Biochemist: Which surface of the target, the crossover junction endodeoxyribonuclease RuvC from unclassified Candidatus Omnitrophota, does our 63-residue minibinder cover?

The target sequence is: MTKKIILGLDPGTCITGYGIISVEREITVKDVGVVKPPSGLPMPERIHRIYVFLEELVEKHRPQTAVLEKLYAHALHPATAPVIGHVRGVICLLCMQKKIELIEYSVKRVRQNLTGNGNATKEQTRQFVCGQLGLDAATLTLDASDALALALGYVNMNSAVTAGDAQEGSRRPQR

The starting binder is: SIHKEFRKVFKKVEKALKKMKHPSKNAKRMLKFLKKEFKKNLKDPKYLQMLISHLKMMLKRIQ

Folding the sequences together gives this model.
């Protein structure tokens, strides 16, 4: 089975969560955390630090797919919308430059596929992410967990890997 | 009762995984996690329904 590397990204106003999973027969975490530029930096410097970090992350892990939370204009706060837009613009540019397929999912769709409830809380979603991947929830921030959730959601919607091998005729790959 | 439904669906998933030639480590971990969450949250029907929904999704993916 061909190894797939999936990057999940959860850009926020102050903190960007990231998660890298490797998808073979099993799903394993290769990297996870947050990038948090120092508070008080001018916007160009904050964006530069995020870019540099993400570029290094992508070069190290070489993901084929990046998964981002789908945003709706009416859901954005006027005071924070420009910051999130700058970070997402950096992500879009980086993915294009590195030939990474960029996929967007609503948080509701991702949480439905991970937990069985699209209205699950961030904490509930973190518990399910950690349960599936064998992680300790105490060591995983909610931002990093949401990033992993995006990557896992992609896999769940496009693969039967999470259940393991079944009879070939009874297996239903998700596309 | 919701507790009876959880145990019923849990057993179905458990049996389905045991029949698989190569059940994934992720699926086994998730089943253990759901059992632990059930025992910890016996008085939270909203959360228990979420656990049941997840089990049903697992069952669909196996079958």
């Amino acid at each position: 089975m061909t190894k797939k590397i999936i990057l999940g990204l959860d850009p926020g106003t102050c903190i960007t969560g990231y998660g890298i999973i490797s998808v073979e027969r099993e799903i394993t975490v290769k990297d996870v955390g947050v990038v948090k530029p120092p508070s008080g930096l001018p916007m160009p410097e904050r964006i530069h630090r995020i870019y540099v970090f993400l570029e290094e992350l992508v070069e190290k892990h070489r993901p084929q797919t990046a998964v981002l939370e789908k945003l709706y204009a009416h859901a954005l706060h006027p005071a924070t919308a420009p910051v999130i837009g700058h970070v997402r613009g950096v992500i879009c540019l980086l993915c294009m430059q590195k030939k990474i397929e960029l996929i967007e999912y609503s948080v509701k769709r991702v949480r439905q596929n991970l937990t069985g409830n699209g209205n699950a809380t961030k904490e509930q979603t973190r518990q399910f992410v950690c349960g599936q991947l064998g992680l300790d929830a105490a060591t995983l921030t909610l931002d990093a967990s949401d990033a992993l959730a995006l990557a896992l959601g992609y896999v769940n919607m496009n693969s039967a890997v999470t259940a393991g091998d079944a009879q070939e005729g009874s297996r239903r790959p998700q596309r | 009762s919701i507790h009876k439904e959880f145990r019923k669906v849990f057993k179905k998933v458990e049996k389905a995984l045991k029949k698989m030639k190569h059940p994934s480590k992720n699926a086994k971990r998730m089943l253990k996690f759901l059992k632990k969450e059930f025992k910890k949250n016996l008085k939270d029907p909203k959360y228990l329904q979420m656990l049941i929904s997840h089990l049903k999704m697992m069952l669909k993916r196996i079958q």

Structural biologist: A largely helical patch around target residues N113 to N117 and Q124 to G134, plus R25 to I27 alongside. The binder meets it with its second and third helices and a loop. All structures and outcomes here are predictions, with no measured affinities behind them.

Biochemist: What does the first round, H22R+K25R, do?

Structural biologist: Predicted affinity is about unchanged. Binder position 22 loses its packing against target R25, while the arginine at binder position 25 keeps the backbone hydrogen bond to target E26, which needs no particular side chain. The starting design remains the incumbent.

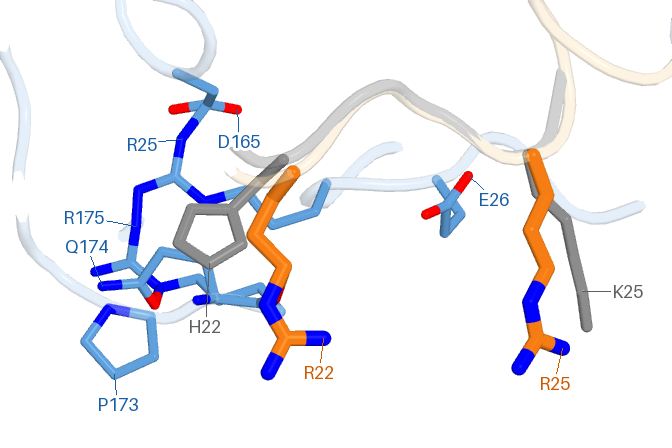
H22R+K25R near target R25 and E26, with old side chains gray, new ones orange and target residues blue. In every panel, a dashed line is a polar contact in that particular model; the text counts only contacts that most of the models share.

Biochemist: And M20H+P23F+M57S?

Structural biologist: Predicted affinity falls sharply. Binder loop positions 20 and 23 have no lasting contact before or after. M57, on the third helix, lay against target N113 and G116, whereas the short serine only grazes N113. The binder shifts, and its R61 loses a hydrogen bond to the N113 backbone.

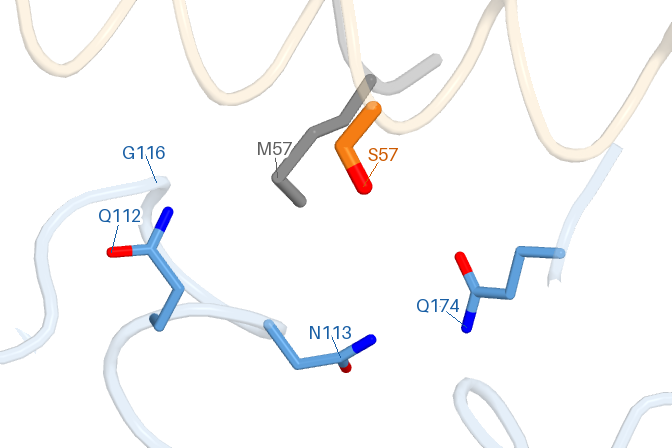
M57S with target Q112, N113 and G116.

Biochemist: What about S24L+Y47F+H54V?

Structural biologist: That is predicted to be advantageous, and becomes the incumbent. In the binder loop, leucine rests against target R25, which serine only brushed. On the third helix, position 47 moves from target Q124 to F128, and V54 gives up histidine's hydrogen bond to the target L114 backbone while still contacting T115 and F128. In the shifted pose, binder E37 hydrogen-bonds to target Q127. Nonpolar side chains plausibly suit the exposed F128 ring, though no mutation can take sole credit.

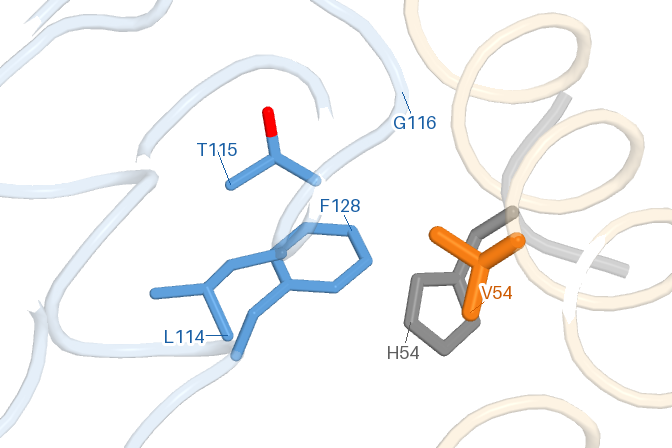
H54V with target L114, T115, G116 and F128.

Biochemist: Next comes M30Q+F33W, on the second helix.

Structural biologist: Predicted affinity increases, so both are carried forward. Binder Q30 keeps methionine's contact with target Q132 but leaves F128. W33 covers target Q127, F128 and G131, as phenylalanine did. Glycine leaves room for a broad ring, so tryptophan may fit more fully, but the contacts alone don't explain the gain.

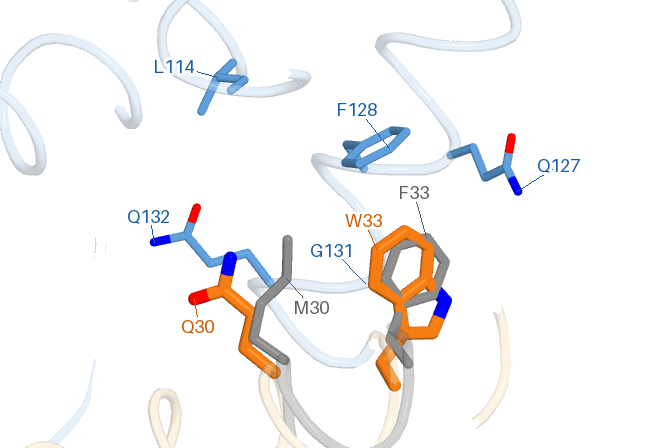
M30Q+F33W with target Q127, F128, G131 and Q132.

Biochemist: How does L24S+R29N+E37W fare?

Structural biologist: The predicted effect is strongly negative, and no reliable binding arrangement emerges. In the incumbent, L24 leans on target R25 and E26, R29 lies against target G134, and E37 hydrogen-bonds to target Q127. Shortening the first two and putting a bulky ring at the third could disrupt any of these.

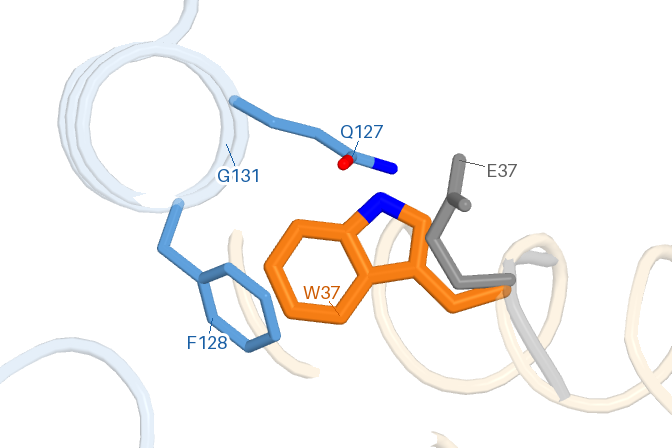
E37W laid onto the incumbent's pose, near target Q127, F128 and G131.

Biochemist: And K25R+M57R?

Structural biologist: This is expected to be a much weaker binder. Either side chain at binder position 25 only skims target E26. R57 leaves target N113 to hydrogen-bond with N156, and the binder shifts, separating its M50 from target N117 and its V54 from T115. Since K25R was tolerated in the first round's pair, I suspect M57R.

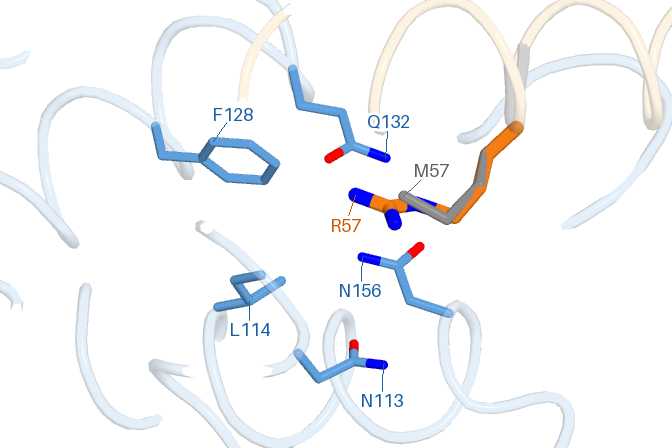
M57R near target N113 and N156, with the old binder laid onto the new pose.

Biochemist: What happens with P23E+K25E+M57H?

Structural biologist: Predicted affinity drops steeply, and the binder cannot be placed with confidence. Its P23 and K25 had only glancing contact with target R25 and E26, while M57 sat on target N113. Glutamate might repel E26, and histidine may fit less well than flexible methionine.

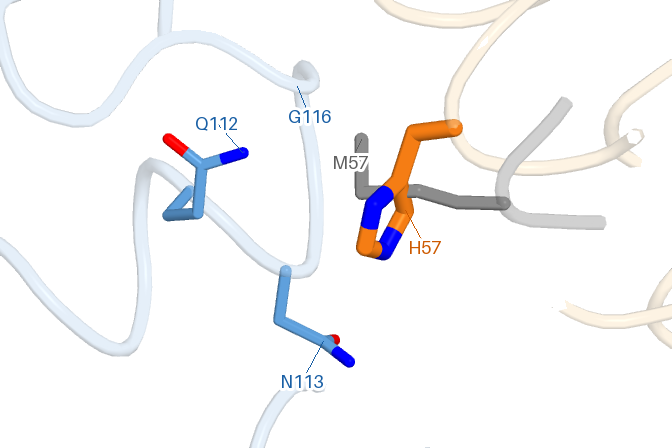
M57H with target Q112, N113 and G116.

Biochemist: Then M57R+I62L?

Structural biologist: It is predicted to be very damaging. Binder R57 again trades target N113 for N156, and L62 gains a backbone hydrogen bond to target R25, where isoleucine had no stable contact. As the pose moves, binder L24 loses target R25, W33 loses Q127 and M50 loses N117. New hydrogen bonds apparently don't repay the displaced packing.

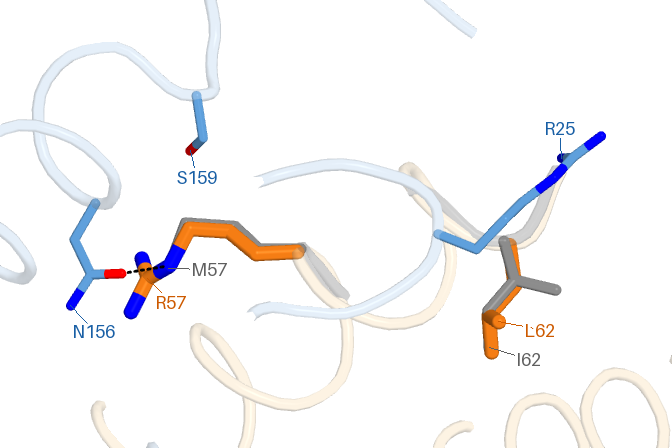
M57R+I62L near target R25, N156 and S159, with the old binder laid onto the new pose.

Biochemist: What of R29E+E37K+F47V?

Structural biologist: Predicted affinity decreases greatly, with no dependable pose to inspect. The charge reversals alter binder residues that met target G134 and Q127, and valine removes the ring lying against target Q127 and F128. Lost aromatic packing is one possible cause.

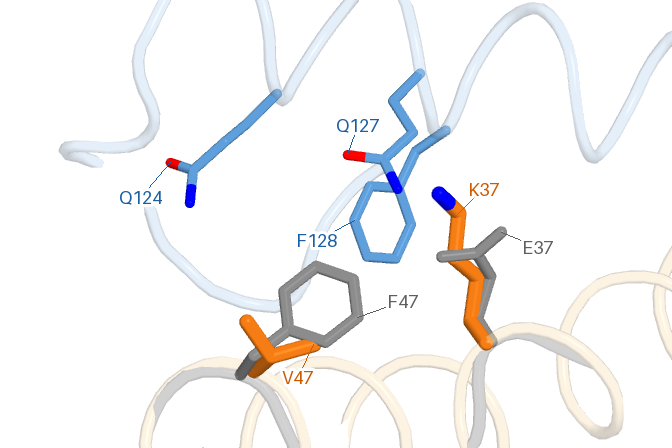
E37K+F47V laid onto the incumbent's pose, near target Q124, Q127 and F128.

Biochemist: And L24H+N26F+M57T?

Structural biologist: A far weaker binder is expected, and its placement is again uncertain. Binder N26 hydrogen-bonded to the backbone of target I27, which a phenylalanine side chain cannot do. The contacts of L24 with target R25 and E26, and of M57 with target N113, are also at risk.

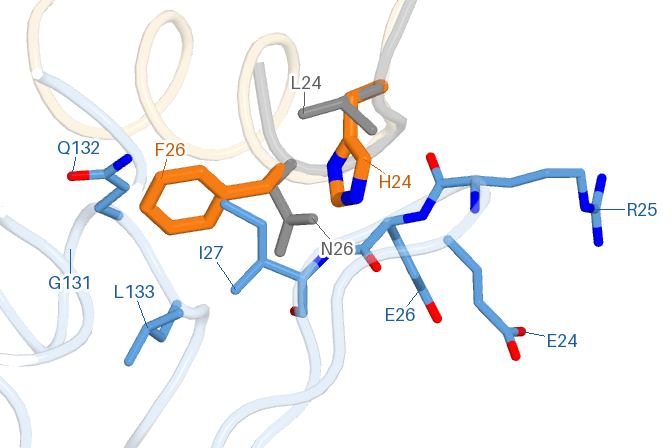
L24H+N26F laid onto the incumbent's pose, near target R25, E26 and I27.

Biochemist: How about L51F+R61Y, on the third helix?

Structural biologist: The predicted effect is heavily negative. Binder L51 touched target F128, and R61 touched target N156. Stiff rings may be hard to accommodate in either place, but without a trustworthy pose that is conjecture.

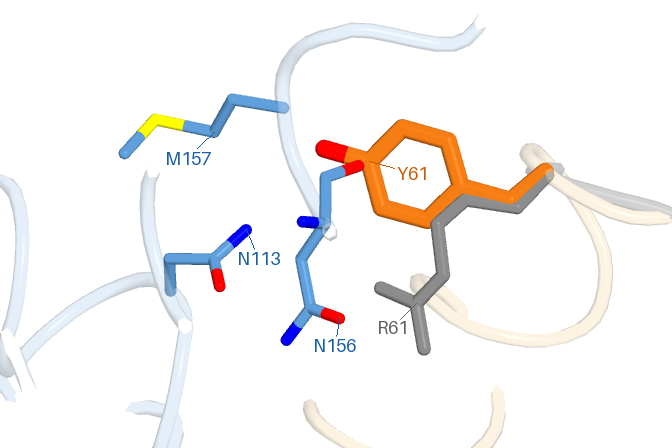
R61Y laid onto the incumbent's pose, near target N113, N156 and M157.

Biochemist: What does L24S+Q30M+V54H give?

Structural biologist: Predicted affinity falls a long way. These restore starting residues: binder M30 regains target F128, and H54 regains its hydrogen bond to the target L114 backbone. However, the pose shifts, H54 lacks valine's contact with T115, and S24 no longer rests on target R25. That supports the earlier substitutions as a group.

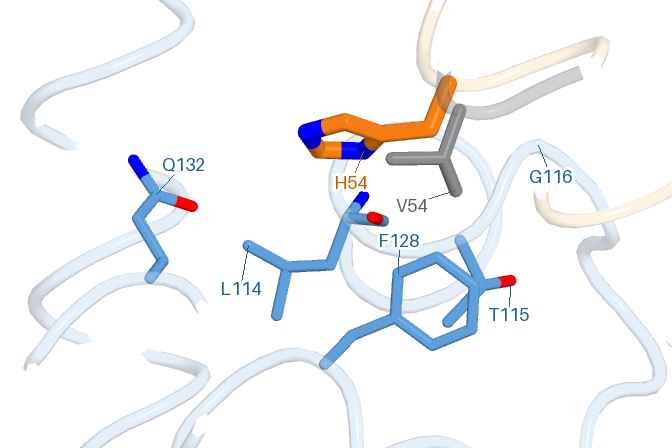
V54H with target L114, T115, G116 and F128.

Biochemist: And R29E+M50Q+M57A?

Structural biologist: This is predicted to be severely damaging, with the binder in a different pose. Its position 29 leaves target G134, and A57 meets target Q132 instead of N113. Binder M50 spanned target T115, N117, Q124 and F128; glutamine loses N117 and Q124 and picks up L114. A polar amide may suit that spot less than methionine.

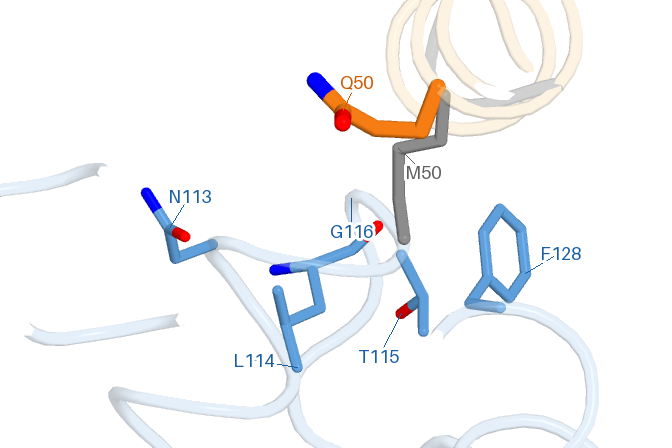
M50Q near target L114, T115 and F128, with the old binder laid onto the new pose.

Biochemist: What about H22R+A27D+S53N?

Structural biologist: Predicted affinity rises, making this the incumbent. Binder H22 had no persistent contact by now, whereas R22 lies against target R25 and forms a backbone hydrogen bond with it, despite their like charges. N53 hydrogen-bonds to the backbone of target G116, which serine hardly reached; glycine leaves its backbone accessible to an amide. Binder position 27 stays clear of the target. The individual contributions are unresolved.

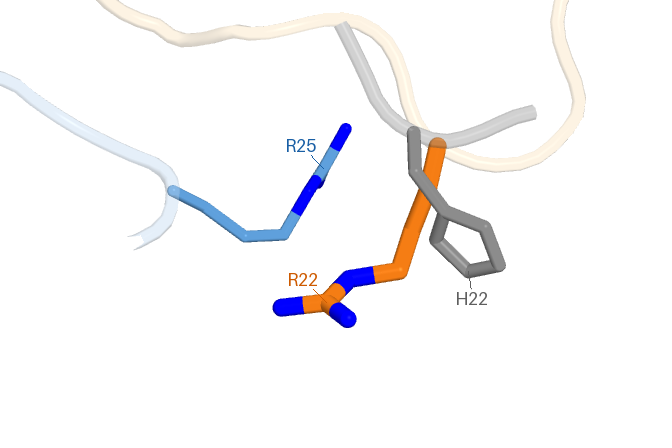
H22R with target R25.

Biochemist: And K21S+R22S+L24F in the loop?

Structural biologist: Predicted affinity decreases sharply. Binder position 21 makes no lasting contact either way. S22 hydrogen-bonds to target R25 but lacks arginine's packing, and F24 keeps R25 while losing E26. Binder K25 and N26 also lose their backbone hydrogen bonds to target E26, suggesting a poorer fit along this edge.

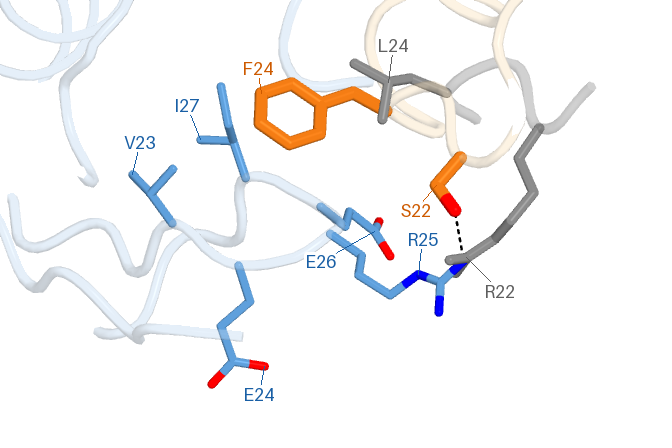
R22S+L24F with target R25, E26 and I27.

Biochemist: How does R22Q+L51I compare?

Structural biologist: It is predicted to be tolerated, with no clear gain, so the incumbent stays. Binder Q22 only brushes target R25, and I51 scarcely reaches target F128. The backbone bonds to target E26 disappear here too, so losing them need not be costly; new contacts from binder L24 and N26 to target I27, and from N26 to Q132, may compensate.

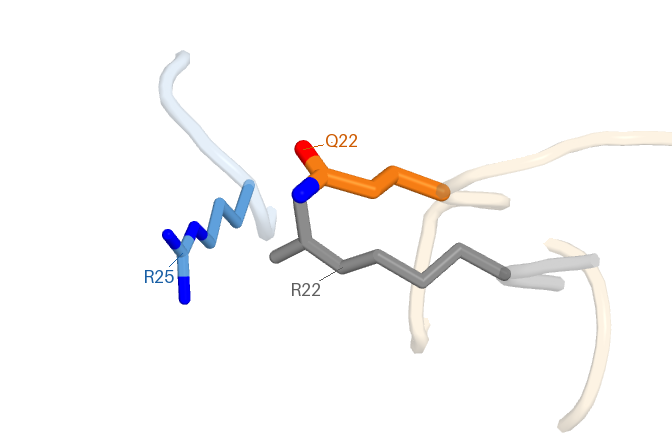
R22Q with target R25.

Biochemist: Which design is best overall?

Structural biologist: The one carrying H22R+S24L+A27D+M30Q+F33W+Y47F+S53N+H54V. It is expected to be a much stronger binder than the start, and its interface is predicted with confidence.

Its sequence is: SIHKEFRKVFKKVEKALKKMKRPLKNDKRQLKWLKKEFKKNLKDPKFLQMLINVLKMMLKRIQ

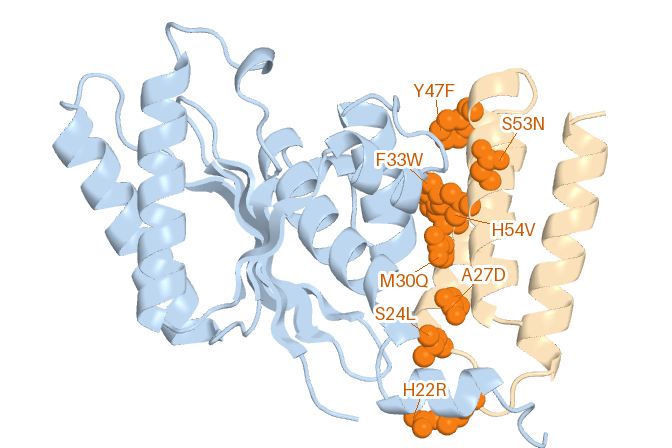
The final complex, with the target pale blue, the binder pale orange and side chains that differ from the start as orange spheres.

Biochemist: So what does this target want from a binder?

Structural biologist: The predictions favor nonpolar packing around target F128: aromatic rings at binder positions 33 and 47, methionine at 50, and aliphatic side chains at 51 and 54. Around that core, they favor binder L24 against target R25 and E26, Q30 against target Q132, and asparagines at 26 and 53 to hydrogen-bond with the backbones of target I27 and G116. Binder position 22 can take arginine or glutamine.

They also favor keeping binder M57 against target N113: every variant replacing it has far lower predicted affinity, although it never changes alone. With the same caveat, they argue against shrinking binder F47, making M50 polar, replacing L24, R29 or E37, or introducing rings at 26, 51 or 61. Extra hydrogen bonds appear to be a poor trade when they displace the core packing.